Student: How can a small protein grip a site where greasy leucines and an isoleucine lie among charged side chains and exposed backbone? The target is a C_GCAxxG_C_C family protein from the Terrabacteria group.

Target sequence: MSKVQEAVVCFNESFSCSQAVFSTYATQFGLDKETAFRVSASFGGGMARMGDTCGAVTGAFMVIGLKYGKTRAEDEDSKERTFQVVQEFVSRFRECNGSIICRDLLGCDISTKDGAKKAKEHNLFNTICPNLVKNSAQLLEEILNL

Starting minibinder: QKIELSEEEEKKFEKDPGYMNFALAYLLIPEDSAKYAKKFYERQSEIKGISVEEAEAEFKEYYDILKKNQ

A model of the two together, with the target as the first chain:
Amino acid sequence: MSKVQEAVVCFNESFSCSQAVFSTYATQFGLDKETAFRVSASFGGGMARMGDTCGAVTGAFMVIGLKYGKTRAEDEDSKERTFQVVQEFVSRFRECNGSIICRDLLGCDISTKDGAKKAKEHNLFNTICPNLVKNSAQLLEEILNL
Amino acid sequence: QKIELSEEEEKKFEKDPGYMNFALAYLLIPEDSAKYAKKFYERQSEIKGISVEEAEAEFKEYYDILKKNQ
Repeated sequence: MSKVQEAVVCFNESFSCSQAVFSTYATQFGLDKETAFRVSASFGGGMARMGDTCGAVTGAFMVIGLKYGKTRAEDEDSKERTFQVVQEFVSRFRECNGSIICRDLLGCDISTKDGAKKAKEHNLFNTICPNLVKNSAQLLEEILNL
Repeated sequence: QKIELSEEEEKKFEKDPGYMNFALAYLLIPEDSAKYAKKFYERQSEIKGISVEEAEAEFKEYYDILKKNQ
């Protein structure tokens, strides 16, 4: 069963994009949900409101790392596979959305006081970001065969 | 802001979330989004292999749908 809607519901419950994407898929790889929330917490708002890489994207990177990431220093095959899967995800996310960068995706720079205020006042996080979470989750399931 | 779309309009938007999301941004915060618009059209032009003018025209289709249904 697809968990795309579960990820969107998680975001709508006021968790960050990164928490919503990562926590939804992390348990399949043996990571408890509370730890998944904590690990991904710093990546919301394009990495702590810097407006950089979208949290839906960094959340996906962490899922990819759980599936493919090396745990032994000499495991170059796992490192190469992880990077290739990340690059495929990014390529497809850009095709779908035009960018992976929060400020490009929102049309404003939330790292500034004015941009953050406008994003909140005009409800961008509740209108645009759920679509990004949905698309990220869809791509993850397709690319990782989840 | 709740924008209700017909079934046909939803299918169109599902095919291009990039145009959909930027159209939402443009509808909600037009002055700020305008600063990103040229960059957005250039990225769409590169991704889709179309001219910047064609990307802007395609974007306008999504924007007009949202504006009509707001």

Tutor: It has to cover nonpolar surface while leaving polar groups a partner or access to water. All structures and binding effects here are computed predictions, not measurements. Residues numbered up to 70 in our discussion are the binder's, and higher ones are the target's.

Student: With the starting design as the baseline, what does Y36Q do? Y36 rests against the target's R103, G107 and C108.

Tutor: It is expected to hurt. The candidate has no reliable placement, perhaps because glutamine cannot replace the ring's broad packing surface.

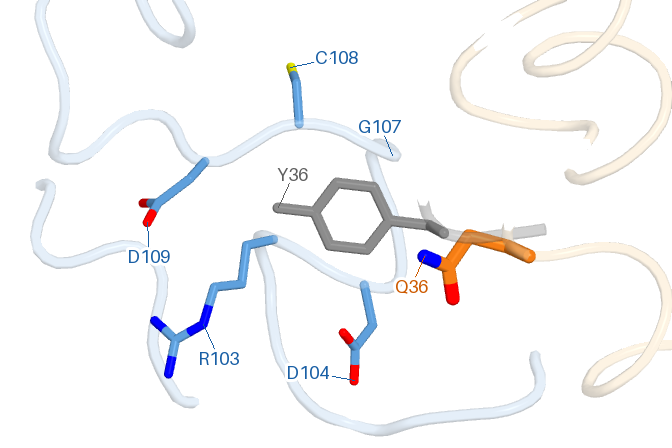
Y36Q near R103, G107 and C108, with the old side chain gray, the new one orange and target residues blue. The close-ups each come from a single predicted structure, whose polar contacts are dashed; the text follows the consensus of the predictions, so the two can differ.

Student: And Q1L/L28Y/R43K? Q1 grazes N123 and T127, L28 touches L124 and T127 and makes a backbone hydrogen bond to H122, and R43 forms a salt bridge with D104.

Tutor: Together they are expected to hurt. No dependable complex emerges, and the loss cannot be assigned to one change.

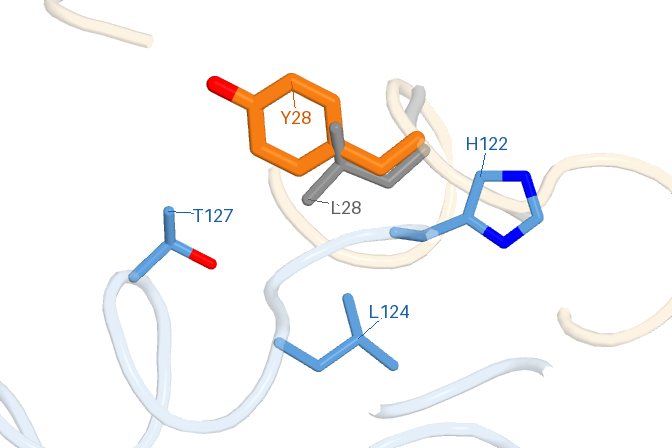
L28Y beside target H122, L124 and T127.

Student: What about L28N alone, at that same patch?

Tutor: Expect it to hurt, with the binder's position uncertain. Short, polar asparagine probably covers L124 less well than leucine.

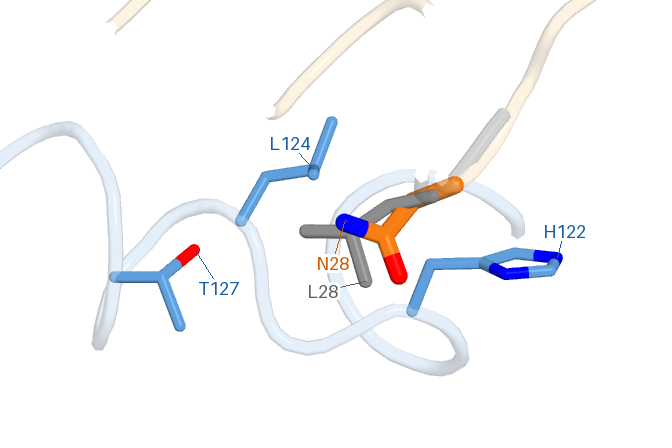
L28N beside target H122, L124 and T127.

Student: How about L24V/A25L/I29N? L24 brushes T127, I128 and N131, A25 just reaches L106 and I128, and loop residue I29 lies against C108, H122 and L124.

Tutor: This set is expected to hurt badly, and gives no trustworthy arrangement. Leucine might crowd position 25, but that change is not isolated.

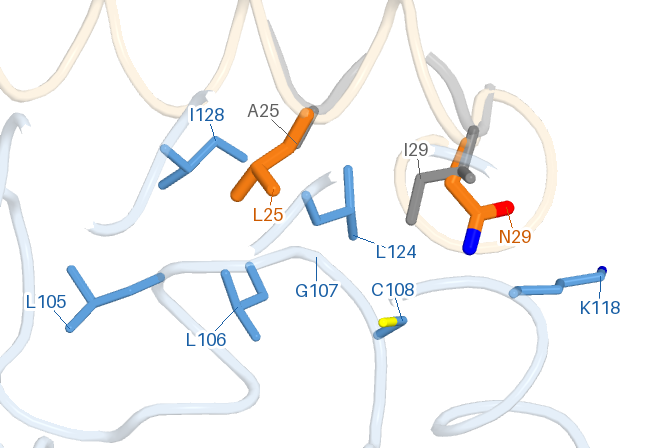
I29N and A25L laid onto the earlier pose, near target L106, C108, L124 and I128.

Student: P17, in the binder's second helix, touches C96. What does P17I do?

Tutor: It is expected to help, and becomes the baseline. I17 still touches C96, reaches N97 and N135, and forms a backbone hydrogen bond with C96, while L24 settles against T127. Isoleucine offers a branched nonpolar side chain and the backbone NH that proline lacks, and either could contribute.

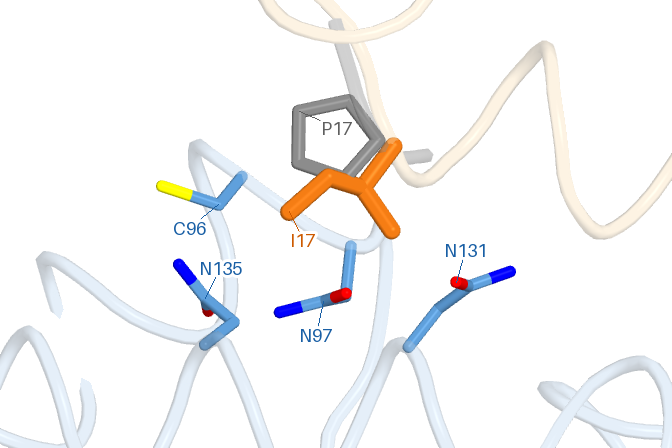
P17I with target C96, N97, N131 and N135.

Student: Then I17Q/A25L/I29W? That alters the residue meeting C96, N97 and N135, the alanine near L106, and the isoleucine against C108, H122 and L124.

Tutor: These changes are expected to hurt greatly. Without a credible complex, lost packing at 17 and excess bulk at 25 or 29 are only possibilities.

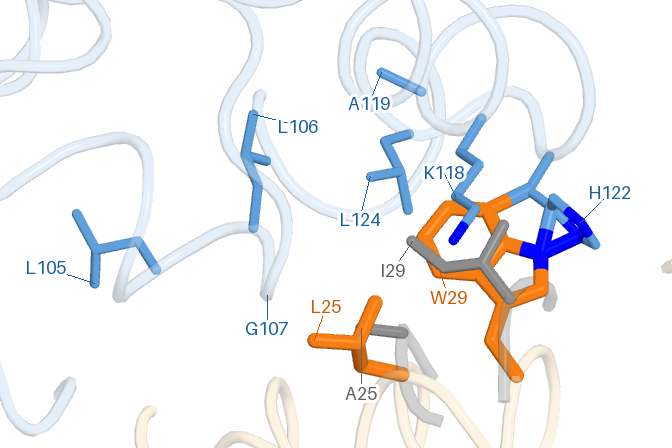
I29W and A25L near target L106, K118, H122 and L124.

Student: S33, in the third helix, bonds backbone to backbone with G107. What of S33A?

Tutor: Alanine is expected to help and joins the baseline. The bond persists, since it needs no hydroxyl, and Y36 gains contact with D104. Alanine's preference for helices may steady this segment.

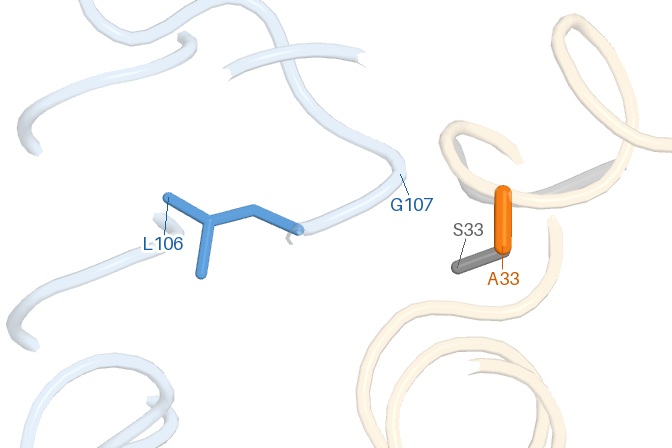
S33A beside target L106 and G107.

Student: M20 leans on N131. How does M20H fare?

Tutor: No real difference is expected, so methionine stays. Histidine hardly reaches N131, but N21 now packs there and hydrogen-bonds to the backbone of I128, possibly offsetting the loss.

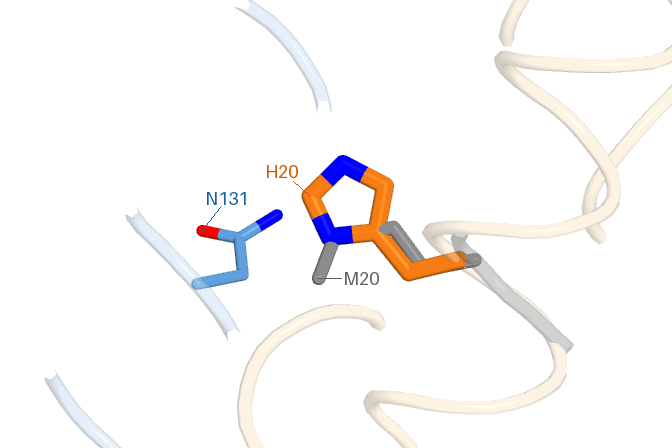
M20H beside target N131.

Student: And K11E/M20H/I29N? K11, in the first helix, has no steady target contact, M20 meets N131, and I29 meets C108, H122 and L124.

Tutor: The combination is expected to help, and all three changes enter the baseline. E11 has no steady partner either, H20 skims N131, and N29 keeps H122 and L124 but leaves C108. N21 makes the same gains as before, and E31 forms a salt bridge with K118, while packing of L24 on T127 and D32 on K118 is lost. M20H alone is neutral, so the benefit presumably involves the other changes or their interplay. Notice that I29N also appears in an earlier losing candidate: a group's result is no verdict on each member.

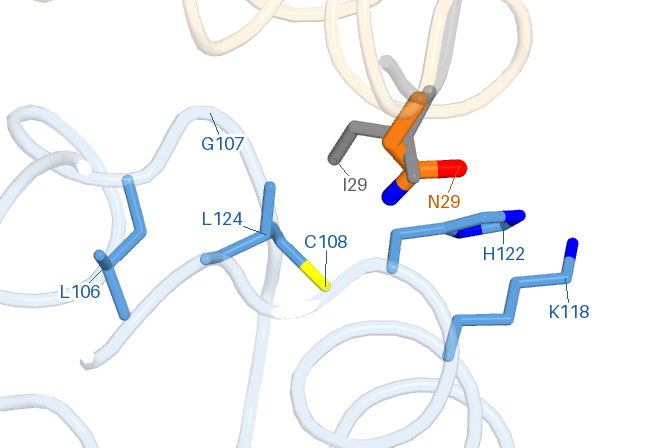
I29N among target C108, K118, H122 and L124.

Student: K39 makes a salt bridge with D104. What happens with K39Q?

Tutor: It is expected neither to help nor to hurt, and lysine stays. Glutamine gives up the bridge and only brushes D104. Perhaps R43, which also pairs with that aspartate, suffices.

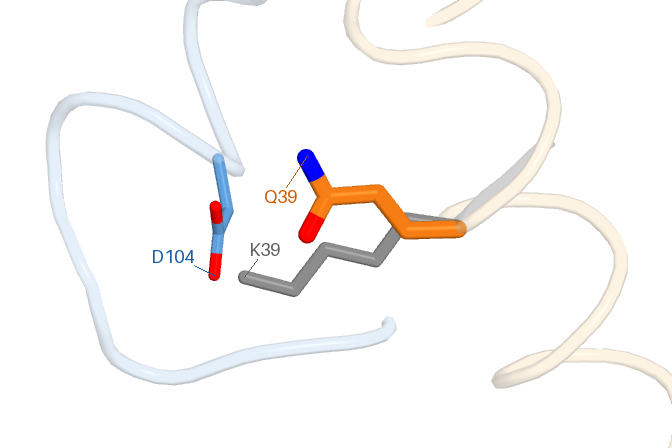
K39Q beside target D104.

Student: What about A25Q, where alanine lightly touches L106 and I128?

Tutor: That is expected to hurt severely, leaving no convincing placement. A light contact need not mean spare room, and glutamine may simply not fit.

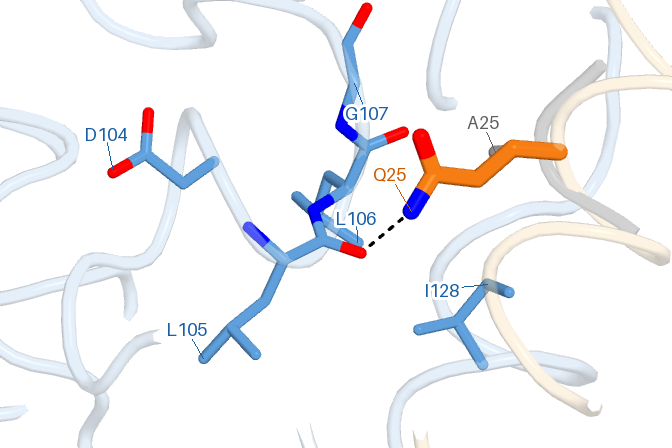
A25Q near target L105, L106 and I128.

Student: And I17G/G18D/A33G? In this baseline I17 touches N135, while G18 and A33 bond to the backbones of C96 and G107, respectively.

Tutor: Expect this to hurt a great deal. The complex is unresolved. New glycines could loosen both helices and aspartate could crowd C96, but these effects cannot be separated.

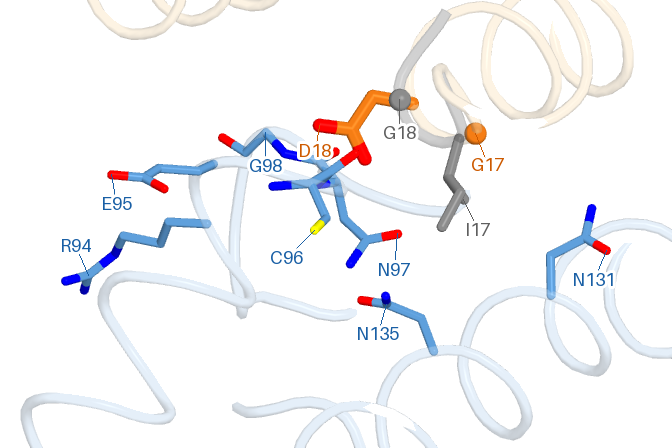
I17G and G18D laid onto the earlier pose, near target C96, N97 and N135.

Student: What does G18E do alone, at that backbone contact with C96?

Tutor: It too is expected to hurt badly, with no reliable docking. Glycine probably permits a close approach that glutamate blocks, and the target's nearby E95 may repel the added charge.

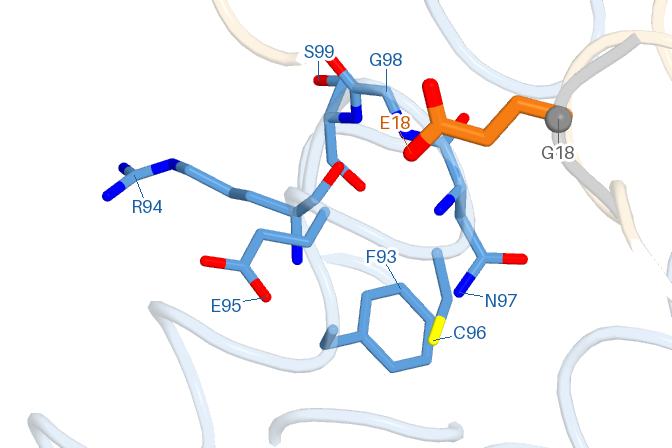
G18E laid onto the earlier pose, near target E95, C96 and G98.

Student: How about A33H, at the backbone bond to G107?

Tutor: Histidine is expected to hurt sharply. The binder finds no clear position, plausibly because the ring is too large to sit against this target loop.

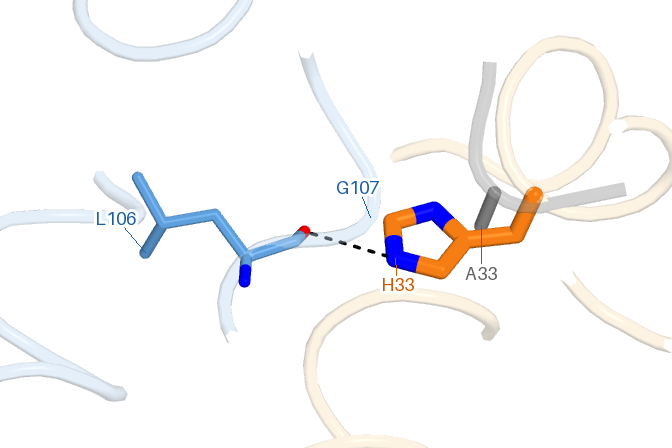
A33H beside target L106 and G107.

Student: And A33V, at the same G107 contact?

Tutor: Valine is also expected to hurt greatly. It keeps the bond and presses against G107, while D32 regains packing with K118 and K39 loses its packing with D104. Those contacts do not explain so large a loss, though valine's branched shape generally suits helices less well.

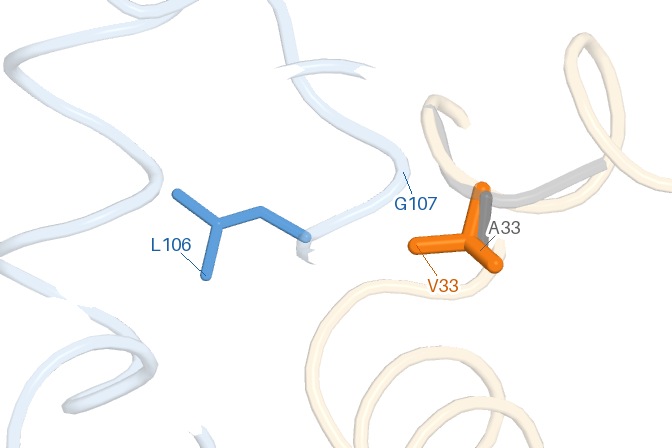
A33V beside target L106 and G107.

Student: What of G18Q/L28Q/D32L? G18 bonds to C96, L28 covers L124 and T127, and D32 pairs with K118.

Tutor: They are expected to hurt heavily, and the binder sits differently. Q18 touches C96 and hydrogen-bonds to Q138, Q28 meets L106 and I128 and bonds to the L106 backbone, and L32 lies against D104. These contacts apparently fail to make up for the original fit.

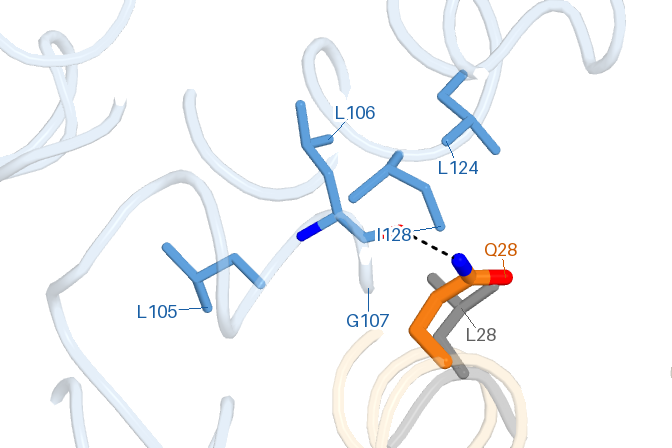
L28Q near target L106, L124 and I128, with the old binder laid onto the new pose.

Student: How does A25I fare, given alanine's slight contact with L106 and I128?

Tutor: It is expected to hurt a lot. Isoleucine does pack against both, and D32 against K118, but the N29 contact with L124, the E31 bridge to K118 and the A33 bond to G107 disappear. Extra bulk seems to pry neighbouring contacts apart, which also fits the glutamine and leucine candidates.

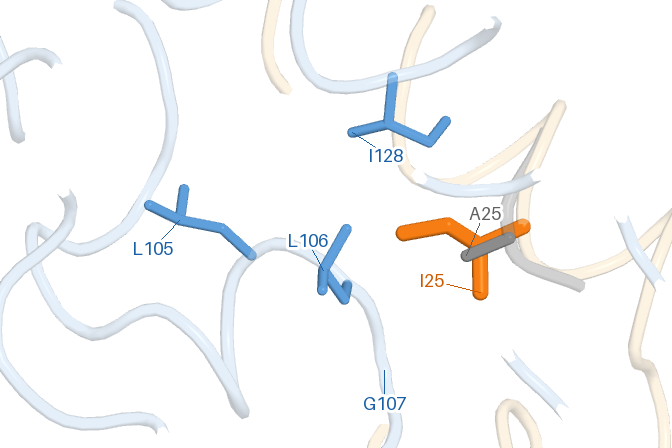
A25I near target L106, G107 and I128.

Student: Which design comes out best overall?

Tutor: The one carrying K11E/P17I/M20H/I29N/S33A. Together these changes are expected to help greatly relative to the start, and the interface is confidently predicted.

Final sequence: QKIELSEEEEEKFEKDIGYHNFALAYLLNPEDAAKYAKKFYERQSEIKGISVEEAEAEFKEYYDILKKNQ

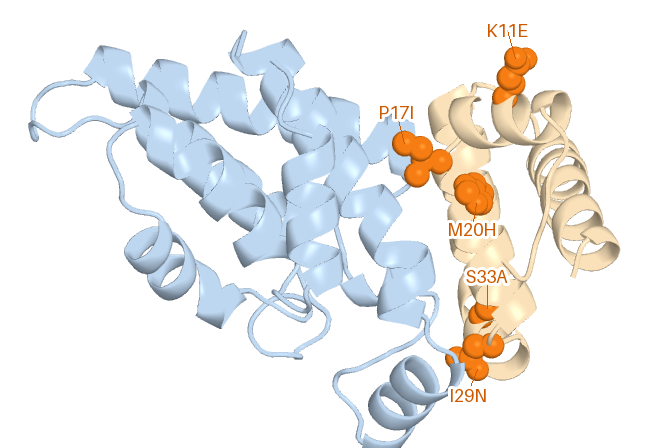
The final complex, with the target pale blue, the binder pale orange and side chains that differ from the start as orange spheres.

Student: So what does this target want from a binder?

Tutor: The predictions favor small residues where the chains come close: G18 for the backbone bond to C96, A33 for the one to G107, and A25 facing L106 and I128. Around these, they favor nonpolar or aromatic packing, with I17 on N135, L24 on I128, L28 on L124 and T127, and Y36 across R103, D104, G107 and C108.

Polar groups complete the modelled interface. N21 hydrogen-bonds to I128 and N131, N29 lies by H122 and L124, acidic E31 and D32 pair with K118, and basic R43 pairs with D104 while bonding to G98 and S99. Positions 20 and 39 appear more forgiving. The predictions argue against enlarging 18, 25 or 33, and against trading L28 or Y36 for a polar amide.